User: The target is a bacterial HIT domain-containing protein.

Target sequence: MDNCIFCKIVNKEIPGKIIYEDDICLAFLDLSQTTDGHTLLIPKKHFKNVLETENATLSHMIIVAKDLANKIVKKTGAKGCHILTNANEAAGQTVPHFHIHIIPRFNESDSISINFTDRSKETDLDEIAHKILS

Starting minibinder: MRYVKYRARTKDGVELEVGYRREDGKYIVYAKIGDRKLELEAESESEAKYTVRYLLLNNYEVIEEVEEQ

Folding the sequences together gives this model.
């Protein structure tokens, strides 16, 4: 049995502000509330990240994430949202228990900034594609 | 050996102790309320810090922070 904080929340050993629960997964409010309604959706079984999660669980959870995101956006008055998951420390995963973030967005100036560097002049798409497909 | 401890108080006046320590290449996060004690494992210091923050909840007043090497 894994002894991580999210497993303890699933088992009700540690409280969470739970907004959805079924036999497979549970959703609770993230502490930071980076934007109002920032939610974590987690499987009840412990999987490290999306890359290691069983297909049946993934298939169910993405549908739950869609339904939750629609409800959260409507109820908070948000204009959109992110649905994202981080796999491993390089992507910023802090707790090694698979979780999907649902993050409402209200405008470009809210508390979230996402930056992507354009490296198109430094890269060769054919070489990258070949590496992935080989 | 790294050790961090917080003493905190809820709005209802209940005191608790939450912290983490390094042990055998991993981190042990704990919360202590009177005679009750909870321990969790964390694989990294960042996970341990997140877990401590979660256990403290946003309604707690932090009374003391102690860090030892």
């Amino acid at each position: 049995m894994d002894n991580c904080i999210f497993c303890k929340i699933v088992n009700k050993e540690i409280p969470g502000k739970i907004i959805y629960e079924d036999d497979i997964c549970l959703a609770f409010l993230d502490l930071s509330q980076t934007t109002d309604g920032h939610t974590l959706l987690i499987p009840k079984k412990h999987f490290k990240n999306v890359l290691e999660t069983e297909n049946a669980t993934l298939s169910h959870m993405i549908i739950v994430a869609k339904d939750l995101a629609n409800k959260i956006v409507k109820k908070t008055g948000a204009k959109g949202c992110h649905i994202l998951t981080n796999a491993n420390e390089a992507a910023g995963q802090t707790v090694p228990h698979f979780h999907i973030h649902i993050i409402p967005r209200f405008n470009e100036s809210d508390s979230i900034s996402i930056n992507f560097t354009d490296r198109s002049k430094e890269t060769d798409l054919d070489e990258i594609a070949h590496k992935i497909l080989s | 050996m790294r050790y961090v401890k917080y003493r905190a108080r809820t709005k209802d006046g209940v005191e608790l102790e939450v912290g983490y320590r390094r042990e055998d290449g991993k981190y042990i996060v704990y919360a202590k309320i009177g005679d009750r004690k909870l321990e969790l494992e964390a694989e990294s210091e960042s996970e341990a810090k997140y877990t401590v923050r979660y256990l403290l909840l946003n309604n707690y007043e932090v009374i003391e922070e102690v860090e030892e090497q």

Model: Every structure and effect on binding here is a computed prediction, presumably a reasonable guess, but not a measurement.

User: Would you expect the binder edits L40W, R53K and L55K to help it engage the target?

Model: No, they should greatly hinder engagement. Originally, L40 rests against target I5, K8 and I14, L55 meets I14, and R53 grazes L31 and S32. The mutant has no reliable pose, so crowding by tryptophan or a misplaced charge is only a guess. The start remains the parent sequence, the best design so far.

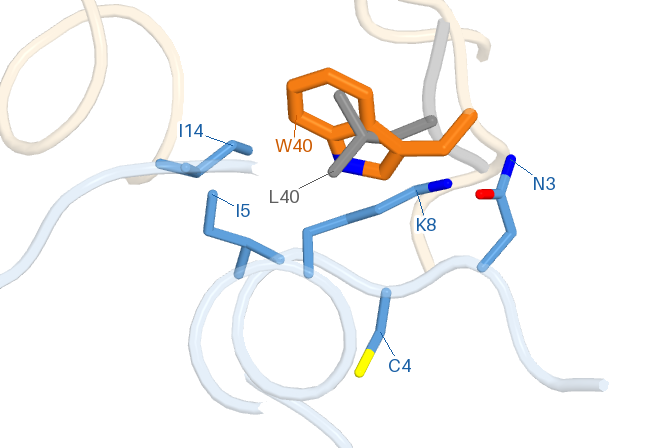
L40W laid onto the earlier pose near target I5, K8 and I14, with the old side chain gray, the new orange and target residues blue. Here and below, any dashes link polar atoms that lie close in one sampled model; the description keeps to bonds found in a majority of the models.

User: Does the Y50F, L55Q mutant bind less well than the parent sequence?

Model: Yes, far less well, by prediction. Y50 normally covers target I5, F6, T94 and V95. The edits remove its hydroxyl and put a polar group beside target I14, but the mutant's placement is too uncertain to show which matters.

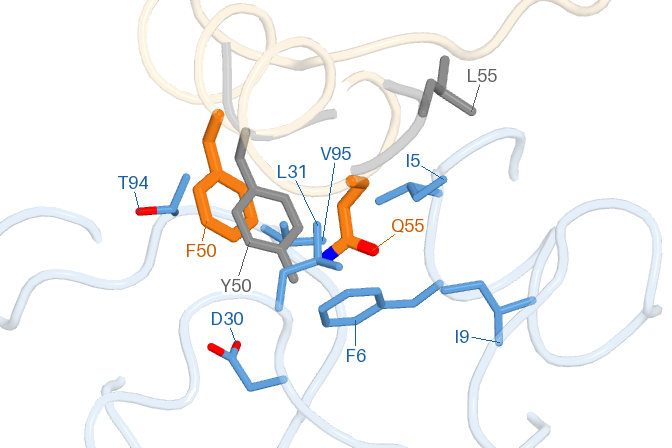
Y50F and L55Q laid onto the earlier pose near target I5, F6 and V95.

User: Is the L38K, R53P mutant a poorer binder?

Model: Yes, it is predicted to be poorer, with no dependable pose. Lysine replaces a leucine touching target I14, and proline may disrupt the binder's helix.

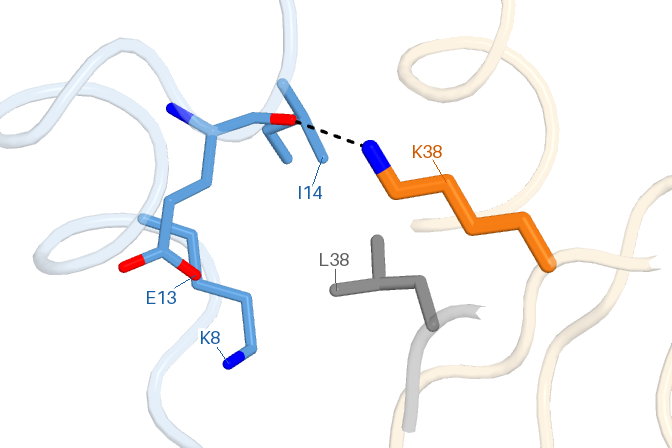
L38K near target K8, E13 and I14.

User: Should L40F, E41D, E47F and E68R help engagement?

Model: No, they should hinder it severely. In the parent sequence, E41 pairs its backbone with target N3, E47 lies against target T94, V95 and P96, and E68 has no steady contact. The mutant cannot be placed reliably, leaving the cause unresolved.

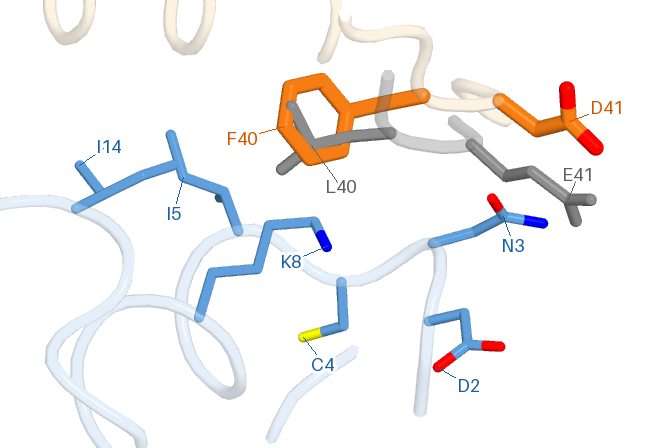
L40F and E41D near target N3, I5, K8 and I14.

User: Does the E41D, N58F mutant bind less well?

Model: No, it is predicted to bind better and becomes the parent sequence. D41 keeps the backbone hydrogen bond and now nestles against target N3. In a binder loop, F58 reaches target P15, where asparagine had no lasting contact, though E47 loses target T94. Aromatic rings suit proline, but either edit could contribute.

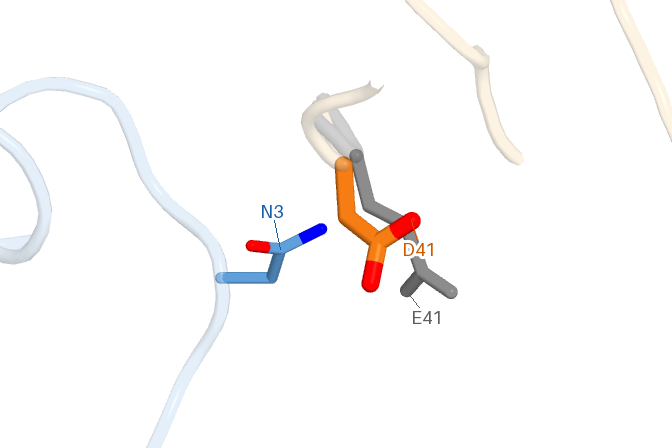
E41D beside target N3.

User: Is the L40F, K49E mutant a poorer binder?

Model: No, it is modelled as better, and both edits are kept. On the binder's strand, F40 meets the same target I5, K8 and I14, perhaps filling the space more fully. Helix position 49 stays off the interface. Hydrogen bonds also appear from R36 to target E13's backbone and between E39's backbone and target K8.

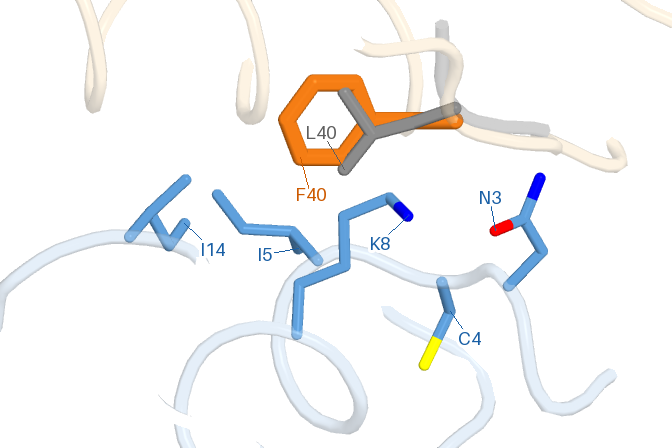
L40F among target I5, K8 and I14.

User: Would you expect T51I, L57S and N59G to help?

Model: Yes, they should help, and all carry forward. Helix position 51 still touches target I5, now with a fully nonpolar side chain that plausibly suits it better. S57 largely lets go of target L31, position 59 remains out of contact, and E47 regains target T94.

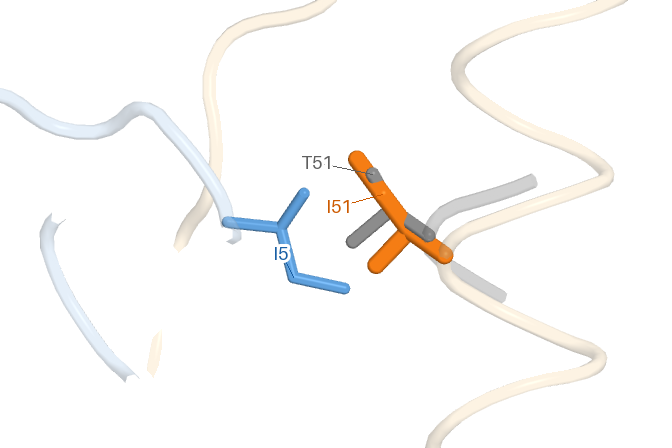
T51I beside target I5.

User: Does the R36N, F40Y, E47Y mutant bind less well?

Model: Yes, predicted binding is far weaker. N36 loses the bond to target E13, and Y40 leaves target I5, K8 and I14 for N3, perhaps because its hydroxyl resists burial. Although Y47 bonds to target I5's backbone, the strand's hydrogen bonds to target N3 and K8 disappear.

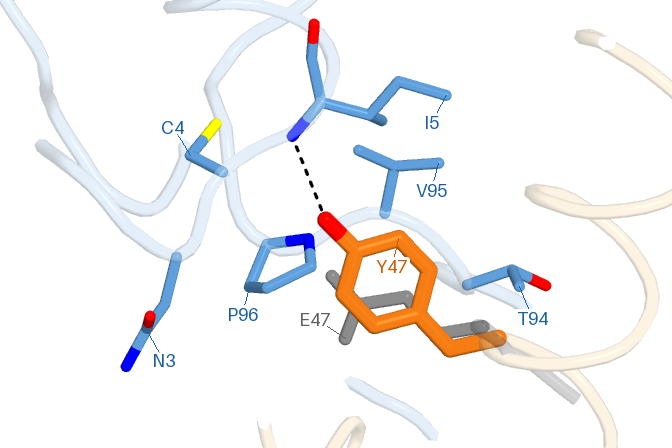
E47Y near target I5, V95 and P96.

User: Is the R36H, E39Q, Y50F mutant a poorer binder?

Model: Yes, it is computed to be poorer. Q39 and F50 preserve their predecessors' contacts, but H36 no longer bonds to target E13, and L55 slips off target I14. Histidine may lack the necessary reach.

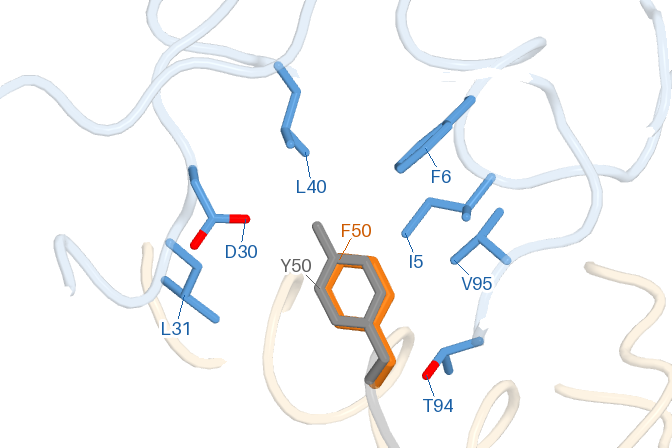
Y50F near target I5, F6 and V95.

User: Should S44T and S46R help engagement?

Model: No, predicted engagement seems unaffected, so the parent sequence stays. R46 settles against target T94, which serine only brushed, while loop position 44 loses its faint contacts and E43 leaves target P96.

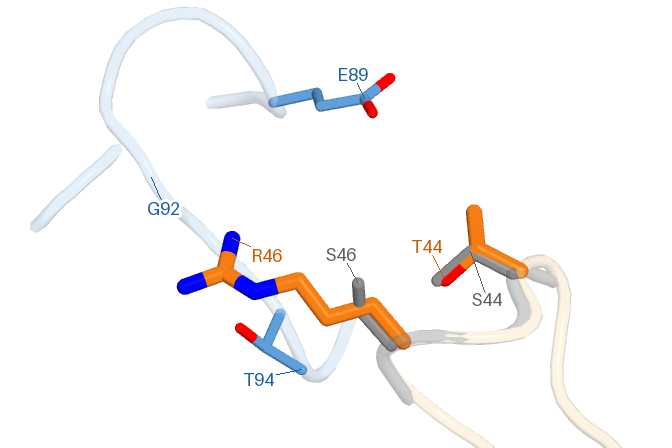
S46R and S44T near target E89, G92 and T94.

User: Does the G19A, S44T, S46R, E47L mutant bind less well?

Model: No, it should bind better, and it becomes the parent sequence. L47 keeps target T94 and V95 while releasing P96, and R46 now hydrogen-bonds to T94. Since S44T and S46R together changed little, the gain seems to require E47L or G19A. Leucine may suit the nonpolar valine, while A19, away from the interface, could act through the fold.

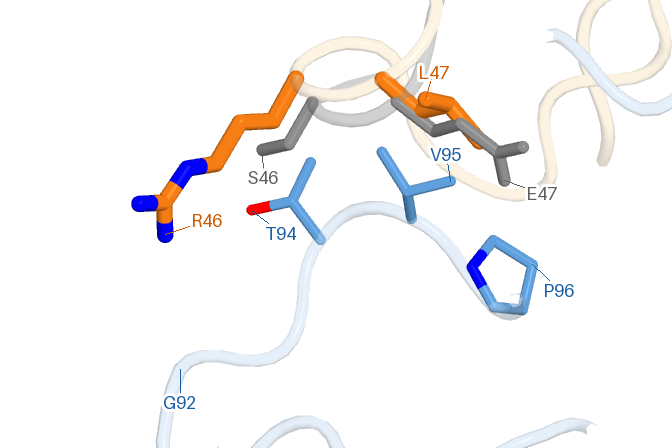
E47L and S46R near target T94, V95 and P96.

User: Is the F40W, D41I mutant a poorer binder?

Model: Yes, a poorer one in the prediction. W40 gains target N3 and C4 but loses I14, and E39's bond to target K8 goes. I41 still bonds to target N3, though no longer backbone to backbone. The larger ring may displace the strand.

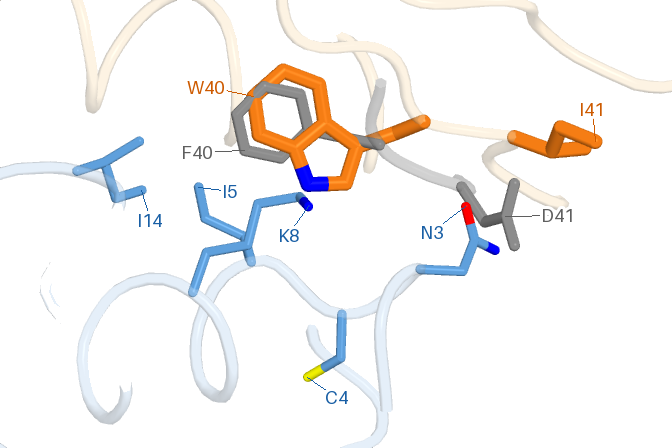
F40W and D41I near target N3, C4, I5 and K8.

User: Would you expect Y54E and F58N to help?

Model: No, they should hinder engagement. From the helix, Y54 spans target I5, I9 and I14 and hydrogen-bonds to P15's backbone, whereas glutamate retains only I5. N58 keeps target P15 but loses G16. A charge probably suits this isoleucine cluster poorly.

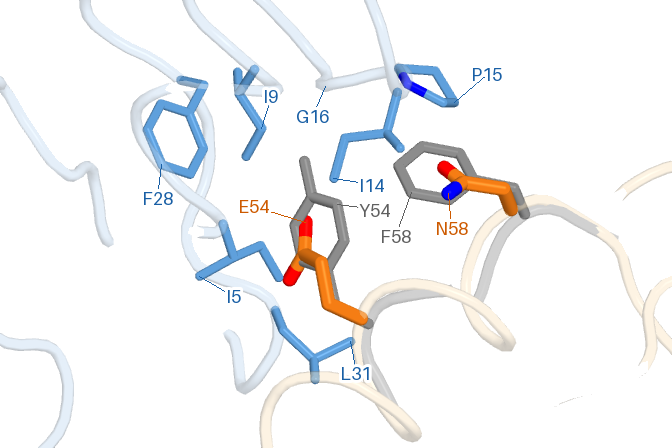
Y54E and F58N near target I5, I9, I14 and P15.

User: Does the E39H, Y50I, Y54I, F58Q mutant bind less well?

Model: Yes, it is expected to bind much less well. I50 trades target I5, F6, L31 and V95 for T94, and I54 loses target I9, I14 and the P15 bond. New hydrogen bonds from H39 to target N3 and Q58 to target P15 apparently cannot replace broad aromatic coverage.

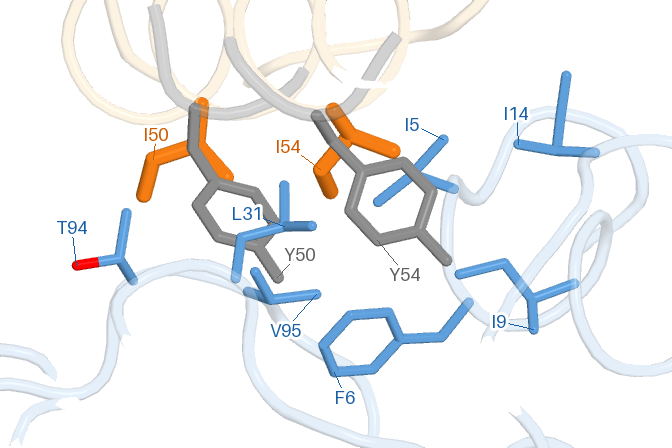
Y54I and Y50I near target I5, F6, L31 and T94.

User: Is the L38P, F58E mutant a poorer binder?

Model: Yes, it is modelled as poorer. E58 touches target P15 but not G16. L38 only skimmed the target, so any harm from proline may come from distorting the binder's strand.

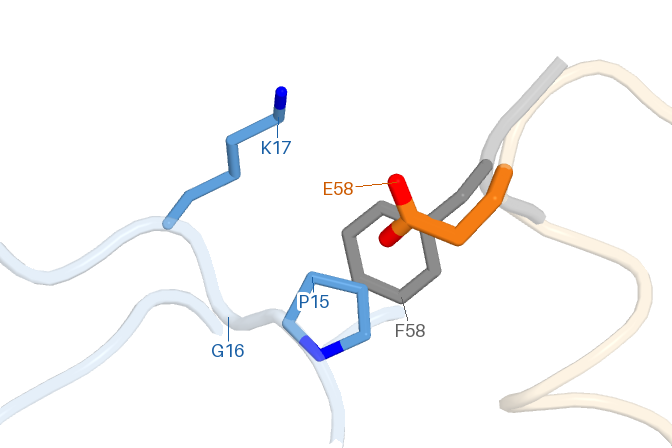
F58E near target P15, G16 and K17.

User: Should E39H, L55F and F58Q help engagement?

Model: No, they should hinder it. H39 bonds to target N3 instead of K8, D41 loses its hold on N3, and Q58 gives up target G16. F55 still meets target I14, but F40 no longer does, suggesting that the rings compete for room.

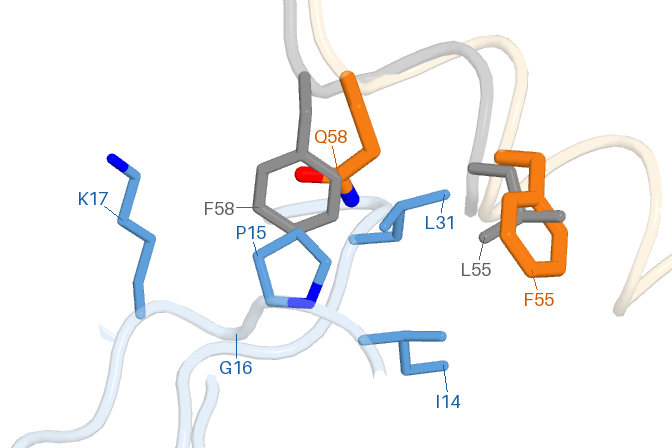
F58Q and L55F near target I14, P15 and G16.

User: Does the R36K, D41E, L55A, F58M mutant bind less well?

Model: Yes, predicted binding falls sharply. K36 preserves the bond to target E13, but A55 loses target I14, M58 loses target G16, and E41's bond to target N3 is no longer between backbones. Thinner nonpolar cover and a loosened strand may add up.

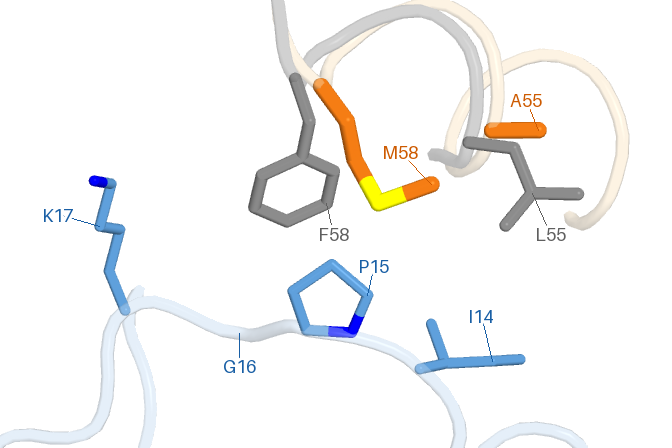
F58M and L55A near target I14, P15 and G16.

User: Is the Y50N, Y54L mutant a poorer binder?

Model: Yes, far poorer by prediction, with no trustworthy pose to inspect. The tyrosines cover target I5, F6, I9, I14, L31 and V95, a surface that smaller side chains probably cannot span.

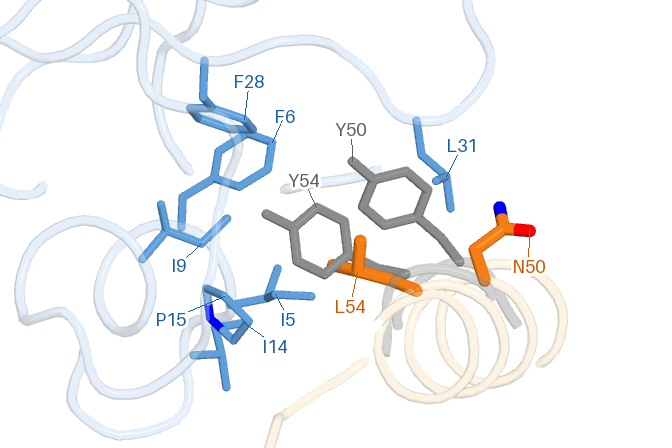
Y54L and Y50N near target I5, F6, I9 and I14.

User: Which design comes out best, and what does this target want?

Model: The parent sequence carrying G19A, L40F, E41D, S44T, S46R, E47L, K49E, T51I, L57S, N58F and N59G is predicted to bind far better than the start, with a confidently modelled interface.

Final sequence: MRYVKYRARTKDGVELEVAYRREDGKYIVYAKIGDRKLEFDAETERLAEYIVRYLLSFGYEVIEEVEEQ

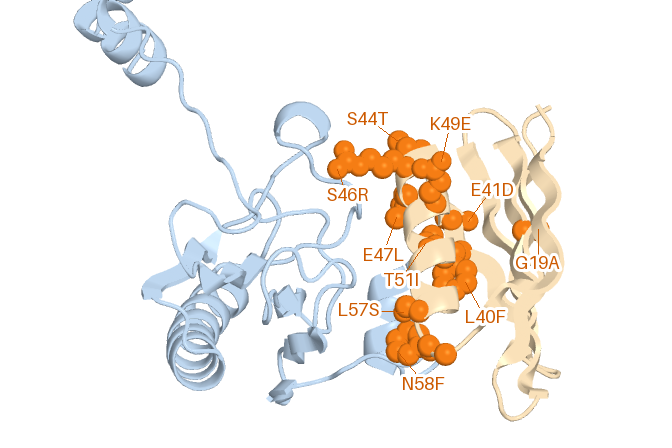
The final complex, with the target pale blue, the binder pale orange and changed side chains as orange spheres.

The predictions favor broad nonpolar cover around target I5, F6, I9 and I14, supplied by the binder's aromatic F40, Y50 and Y54 and aliphatic I51 and L55. On one flank, Y54 bonds to target P15's backbone while F58 lies over P15 and G16. On the other, L47 meets target T94 and V95, and R46 bonds to T94. Along the binder's strand, they favor a long R36 reaching target E13, with backbone bonds from E39 to target K8 and D41 to target N3.

They disfavor smaller replacements at binder positions 50 and 54, tryptophan or tyrosine at 40, aromatics at 47, polar or tiny residues at 55, losing the ring at 58, and proline in the contacting strand or helix. Because every mutant combines edits, these preferences for individual positions remain inferences.